# Side-chain recognition between a minibinder and a DUF982 protein

The target was a DUF982 domain-containing protein from an unclassified Mesorhizobium: MSGIAYPGDLALLKQVFDRVCAEAGISVSSEQAERLSMTAMALFSDGEFDEAVLYERLRLVARSLPRKDRA

The starting design was a 78-residue minibinder: SPEEREAERVIAKMRRMVREGAASGEVSESDLLNLYNSLDFDKMSPETRRMLAQAAFKILIEYDRVQERKKAKEAAAQ

Backbone model:
Amino acid sequence: MSGIAYPGDLALLKQVFDRVCAEAGISVSSEQAERLSMTAMALFSDGEFDEAVLYERLRLVARSLPRKDRA
Amino acid sequence: SPEEREAERVIAKMRRMVREGAASGEVSESDLLNLYNSLDFDKMSPETRRMLAQAAFKILIEYDRVQERKKAKEAAAQ
Repeated sequence: MSGIAYPGDLALLKQVFDRVCAEAGISVSSEQAERLSMTAMALFSDGEFDEAVLYERLRLVARSLPRKDRA
Repeated sequence: SPEEREAERVIAKMRRMVREGAASGEVSESDLLNLYNSLDFDKMSPETRRMLAQAAFKILIEYDRVQERKKAKEAAAQ
């Protein structure tokens, strides 16, 4: 059923996460990256493995994060 | 159960690989993924697969954090 996690899915999730962080200027050590990673894991647990959907969802979350911490 | 024990052992090994080998360059992200990929997912429950994937994702992020700190320390030490 939903929530099946195979090796390709993990690598895809991580690749999308890294791309979003790079495009948004989010350091992997930042609080913003922590918040983004929580969203990524939630989508993954819900069974969302479509690259385009994952990317769009994570990008929208990244844009909603406080930008003041990055200035 | 045997499959849960195997999954826990792999996760523990991945964590140890990052702790001991990521900063030295002896362990790469591909090494972590290869170890994860060695598991027999067909013999695991969906719940075990989800827990395993979440733990592995966090380990991959920690690997990146180690790389970021290493590069910052090397730059500061020049």

The target's site combined a nonpolar helical surface, including Pro7, Leu10, Phe17, Met41 and Phe44, with charged residues such as Lys14 and Glu34. Its N-terminal segment and Ser27–Ser29 loop offered hydrogen-bonding partners. The binder faced this site mainly with its second and third helices.

All structures and outcomes here were computed, and experiments might show otherwise. Each design was built from, and compared with, the best design so far.

## Phe57 to Gln

Changing Phe57 to Gln was predicted to be very harmful. From the binder's third helix, the ring had packed against target Leu10, Leu13, Lys14, Phe17, Ser37, Ala40 and Met41. Glutamine retained the Met41 contact and hydrogen-bonded to the Ser37 backbone, apparently poor compensation for leaving a largely nonpolar pocket underfilled.

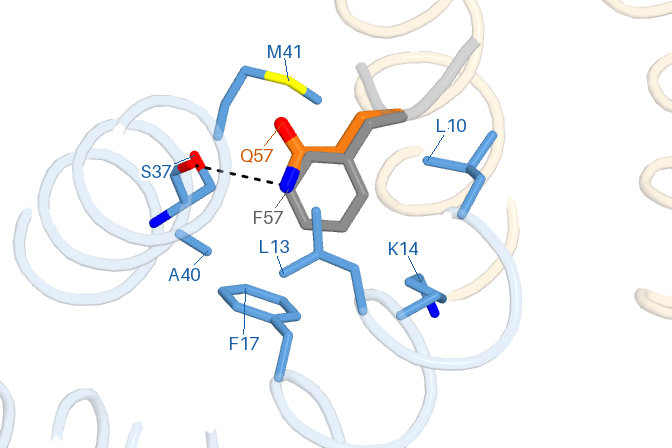
Phe57 (gray) to Gln (orange), with target residues in blue, including Leu10, Phe17, Ser37 and Met41. These views use one predicted model apiece and draw its polar contacts as dashes; the text goes by what most predictions agree on, which may be fewer bonds.

## Tyr36 to Trp and Arg65 to Asn

This pair was predicted to do considerable harm. In the second helix, tryptophan kept tyrosine's contacts with target Pro7 and Leu10. In the third, Arg65 had gripped target Val28 and Ser29 and formed a salt bridge with Glu34, whereas the shorter, neutral asparagine reached only Ser29. That loss was the likelier cause, although neither substitution was tried alone.

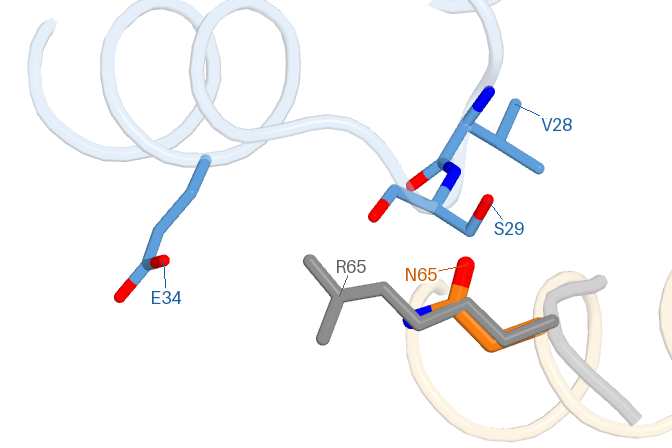
Arg65 to Asn beside target Val28, Ser29 and Glu34.

## Glu29 to Asp and Phe57 to Asp

Introducing both aspartates was predicted to be severely harmful. The binder could no longer be placed reliably, leaving the fate of Glu29's salt bridge from the second helix to target Lys14 unknown. Burying a carboxylate in place of Phe57 would probably be costly.

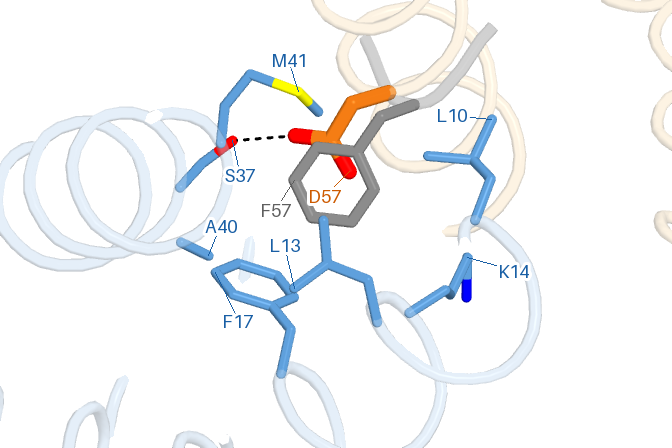
Phe57 to Asp, with target Leu10, Leu13, Phe17 and Met41.

## Tyr36 to Phe and Arg50 to Gln

These substitutions were predicted to be harmless but brought no gain, and were not kept. Phe36 held target Leu10 while losing Pro7. In the third helix, Gln50 preserved arginine's packing against target Ser45 and added a hydrogen bond to its backbone.

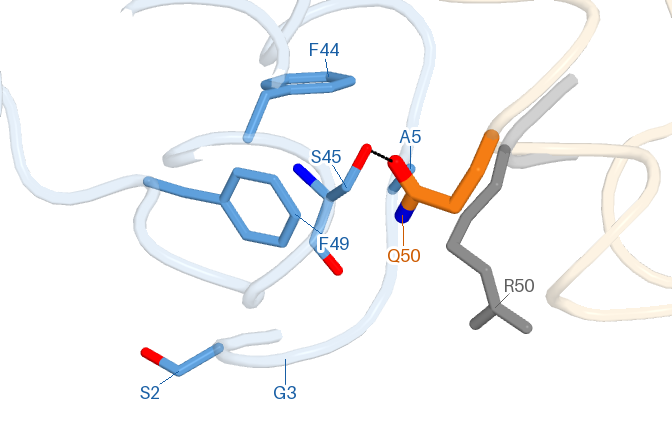
Arg50 to Gln near target Ala5, Phe44 and Ser45.

## Phe41 to Ile and Phe57 to Asp

Great harm was predicted for this combination, and again no dependable binding arrangement emerged. Phe41, in a binder loop, had rested against target Tyr6 and Pro7. Suspicion nevertheless fell on Asp57, which both poorly placed designs shared.

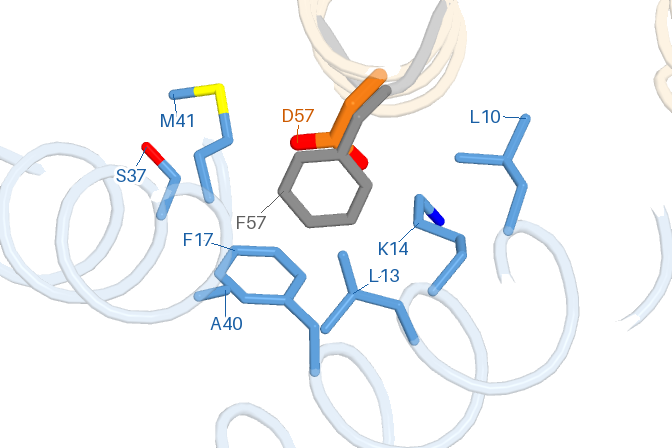
Phe57 to Asp, overlaid on the earlier design's pose among target Leu10, Phe17 and Met41.

## Leu60 to Phe and Glu68 to Thr

Together, these third-helix substitutions were predicted to be neutral, and were set aside. Phe60 kept target Leu10 but lost Lys14. Thr68 only grazed the target loop where glutamate had hydrogen-bonded to Ser27 and Ser29. Those bonds seemed dispensable, though a new one from binder Arg49 to the target's Ile4 backbone may have compensated.

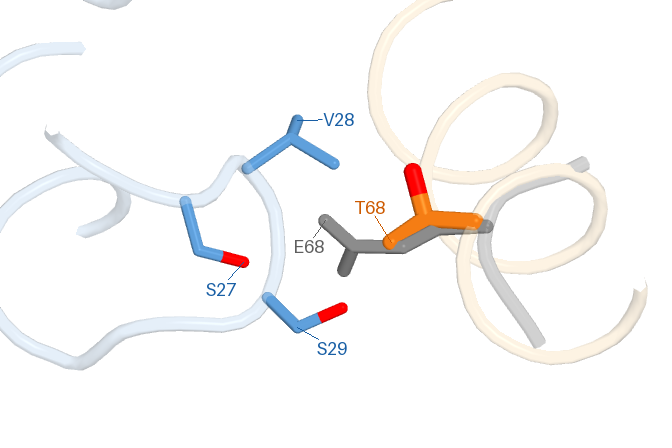
Glu68 to Thr beside target Ser27, Val28 and Ser29.

## Tyr36 to Lys and Phe41 to Leu

Replacing both aromatic residues was predicted to be harmful. Lys36 stayed against target Leu10 but lost Pro7, while Leu41 still met target Tyr6 and Pro7. Phe36 had lost the same contact in a harmless design, so the contacts alone did not explain the decline.

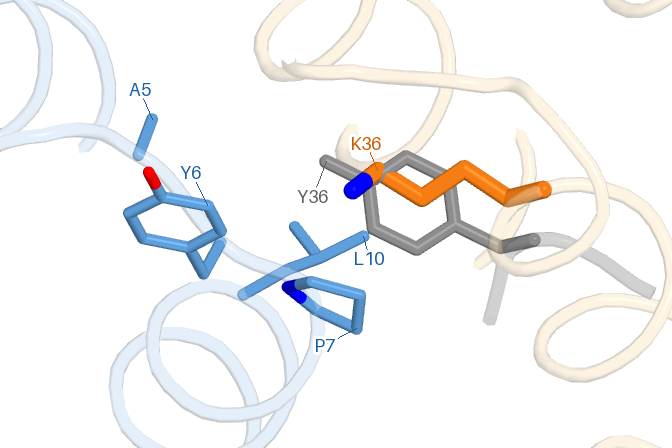
Tyr36 to Lys near target Tyr6, Pro7 and Leu10.

## Phe57 to Met

Phe57 to Met was predicted to be harmless, though it was not adopted. Methionine gave up target Ser37 and Ala40 but still reached Leu10, Leu13, Lys14, Phe17 and Met41. Set beside glutamine, this suggested that the pocket needed nonpolar bulk more than an aromatic ring.

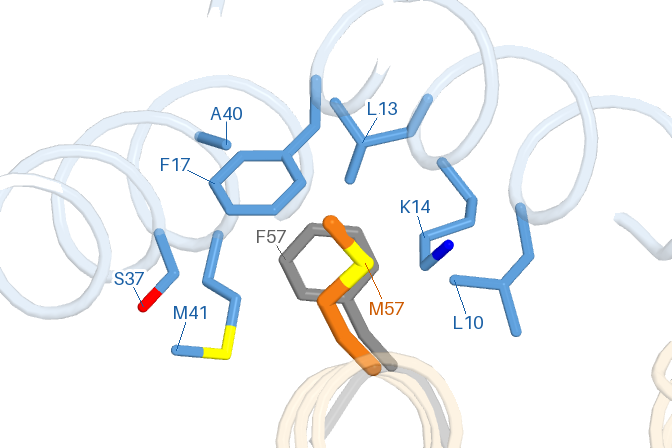
Phe57 to Met among target Leu10, Leu13, Phe17 and Met41.

## Tyr36 to Arg

The predicted effect of Tyr36 to Arg was neutral, leaving the starting design in place. Arginine's long chain and flat guanidinium group can supply packing surface, and it kept target Pro7 and Leu10. Binder Glu29, Leu33 and Asn37 lost contacts without evident net cost.

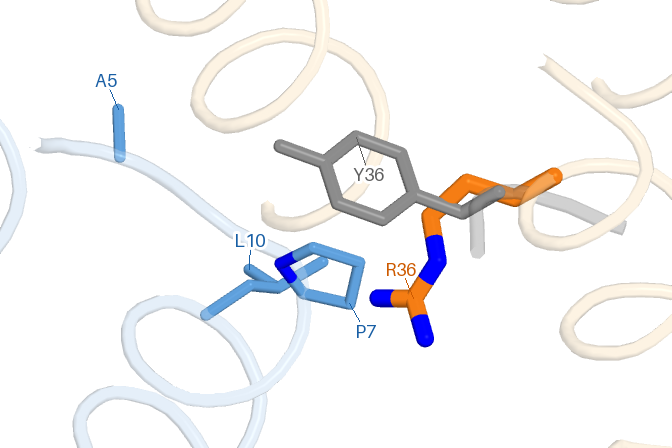
Tyr36 to Arg beside target Ala5, Pro7 and Leu10.

## Phe41 to Ile

On its own, Phe41 to Ile was predicted to be harmless, and it was not retained. The branched side chain exchanged target Tyr6 and Pro7 for Ala5. This tolerance pointed to Asp57 as the damaging member of their earlier pairing.

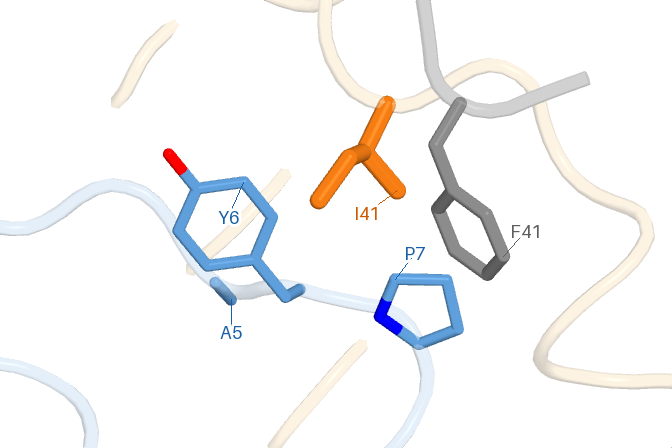
Phe41 to Ile near target Ala5, Tyr6 and Pro7.

## Arg50 to Leu

Arg50 to Leu was predicted to be helpful, and this became the best design so far. Where arginine had packed only against target Ser45, leucine also reached Ala5 and Phe44, probably suiting their nonpolar surfaces better. Nearby, binder Arg49 and Gln54 gained hydrogen bonds to the backbones of target Ile4 and Met41, respectively.

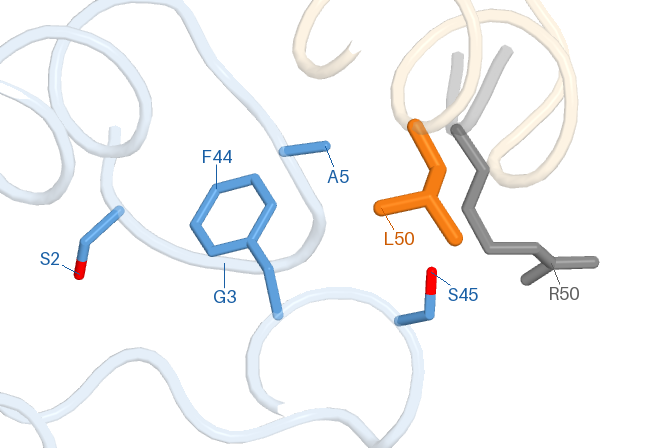
Arg50 to Leu beside target Ala5, Phe44 and Ser45.

## Tyr36 to Phe and Gln54 to Tyr

Added to the Leu50 design, this pair was predicted to be harmful. Phe36 preserved the packing against target Pro7 and Leu10. Tyr54, in the third helix, still touched target Met41 but lacked glutamine's hydrogen bonds to Met41 and Ser45, and binder Arg49 let go of the target's N-terminal segment. Since Phe36 had been tolerated before, Tyr54 seemed the likelier cause.

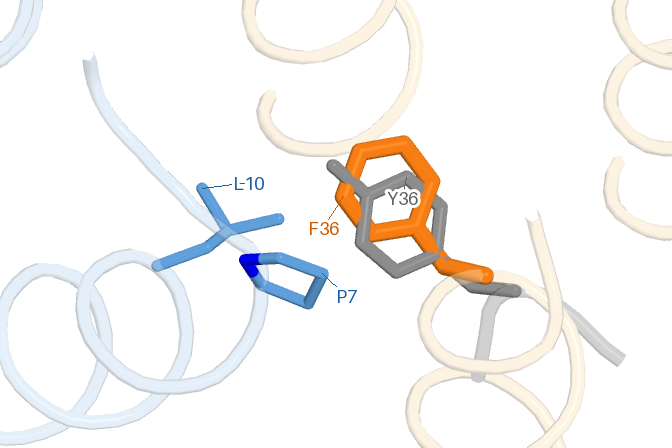
Tyr36 to Phe against target Pro7 and Leu10.

## Asp42 to Ser and Arg65 to Trp

The prediction for these substitutions was strongly harmful. In the binder's loop, Ser42 lost aspartate's hydrogen bond to target Tyr6. Trp65 still lay against target Val28 and Ser29, but without the backbone hydrogen bond to Val28 or the salt bridge to Glu34. Packing alone seemed unable to replace arginine, although either substitution could have contributed.

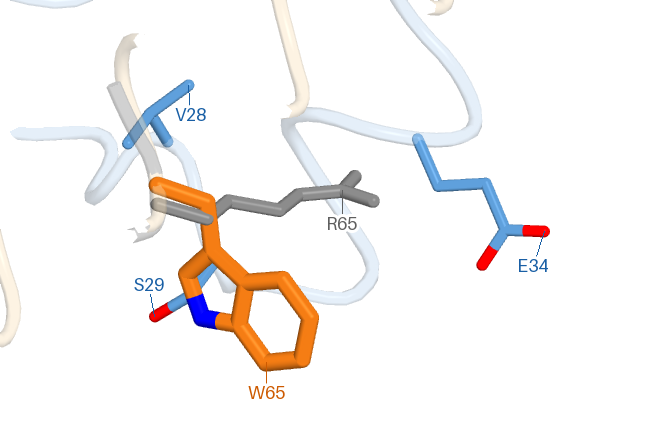
Arg65 to Trp near target Val28, Ser29 and Glu34.

## Leu33 to Trp and Gln54 to Leu

This combination was predicted to be helpful, and both substitutions were carried forward with Leu50. In the second helix, Leu33 had only brushed target Leu10, whereas the larger tryptophan packed against Leu10 and Ala11. Leu54 gave up glutamine's hydrogen bonds, kept target Met41 and gained Phe44. Wider nonpolar contact plausibly explained the gain, but the credit could not be divided.

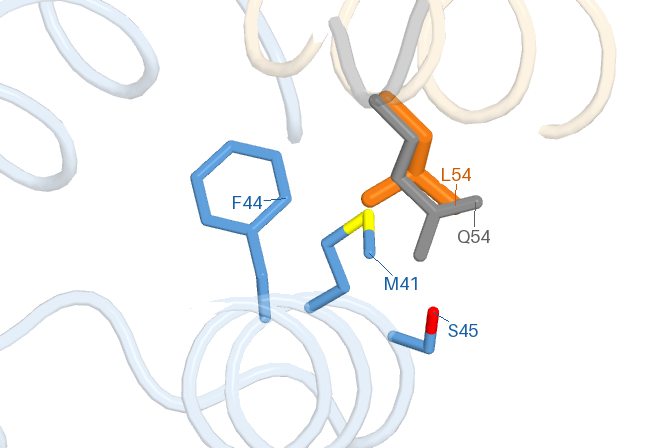
Gln54 to Leu beside target Met41, Phe44 and Ser45.

## Phe57 to Glu and Asp64 to Val

Severe harm was predicted from this pair, with no trustworthy model of the complex. Glutamate brought a charge to the position that had filled the nonpolar pocket, and valine could not replace Asp64's salt bridge from the third helix to target Lys14. Earlier designs suggested that Glu57 might suffice to explain the damage.

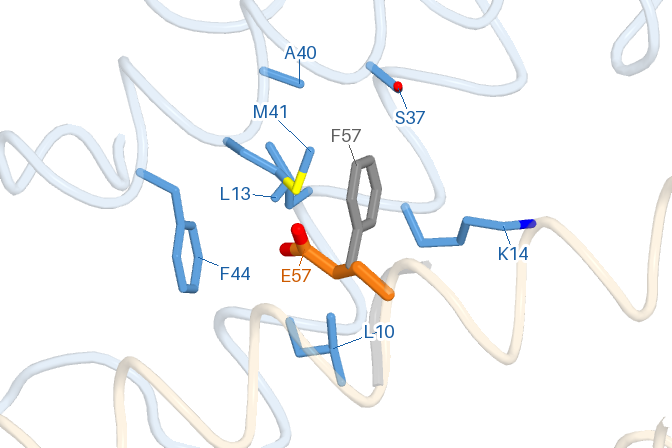
Phe57 to Glu, overlaid on the earlier design's pose among target Leu10, Lys14, Met41 and Phe44.

## Leu50 to Gln and Leu54 to Tyr

Exchanging both leucines was predicted to be harmful. Gln50 kept only target Ser45 and Tyr54 only target Met41, so neither touched the target's Phe44 any longer. Reduced cover of that ring was a plausible cause.

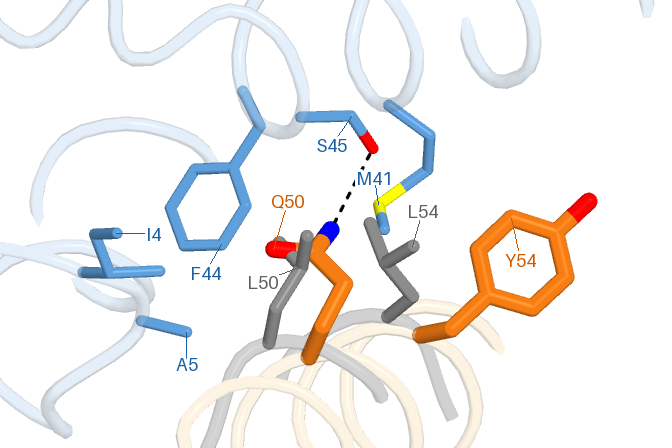
Leu50 to Gln and Leu54 to Tyr near target Met41, Phe44 and Ser45.

## Arg49 to Asp and Leu54 to Tyr

These substitutions had a harmful predicted effect. From the third helix, Arg49 had hydrogen-bonded to target Tyr6 and the Ile4 backbone, but the short aspartate scarcely reached that segment. Tyr54 again missed target Phe44. Because every design containing Tyr54 had declined, the cost of Asp49 itself remained uncertain.

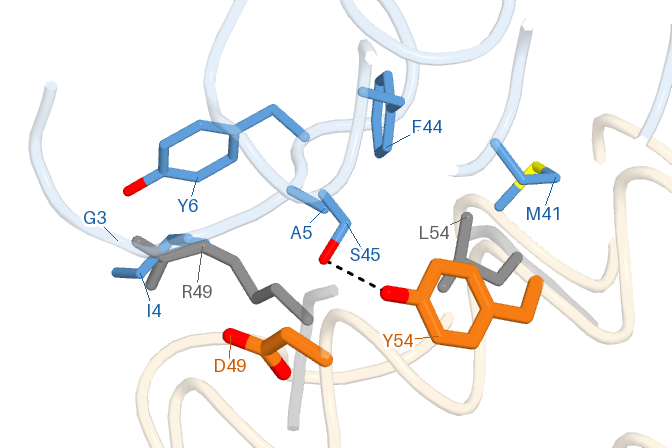
Arg49 to Asp and Leu54 to Tyr, with target Ile4, Tyr6, Met41 and Phe44.

## The final design and the target's preferences

The best design overall carried Leu33 to Trp, Arg50 to Leu and Gln54 to Leu, together predicted to be very helpful relative to the start: SPEEREAERVIAKMRRMVREGAASGEVSESDLWNLYNSLDFDKMSPETRLMLALAAFKILIEYDRVQERKKAKEAAAQ

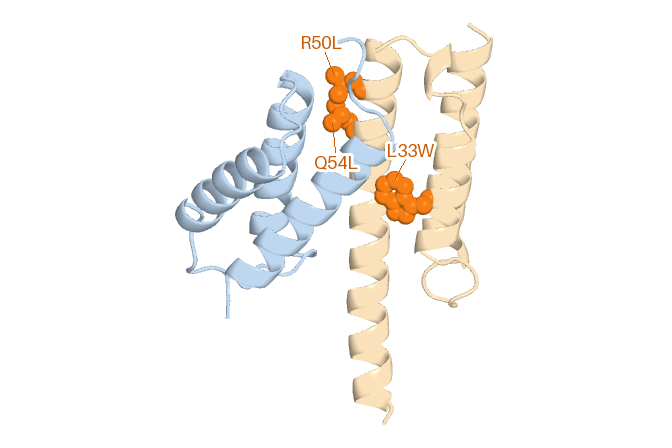
The final complex, with the target pale blue, the binder pale orange and the substituted Trp33, Leu50 and Leu54 side chains as orange spheres.

The predictions favored an interface carried by the binder's third helix. Position 57 needed a bulky nonpolar side chain, phenylalanine or methionine, among target Leu10, Leu13, Phe17 and Met41. Leucine at binder position 50 extended the packing to target Phe44, and Leu54 and Trp33 helped as a pair. Binder positions 36 and 41 were more permissive, though not to every combination.

On evidence from paired substitutions only, the predictions also favored keeping binder Arg65 opposite target Glu34 and Val28 and, less certainly, Arg49 beside the target's N-terminal segment. They argued against tyrosine at binder position 54 and, most clearly, against a polar or acidic side chain at position 57.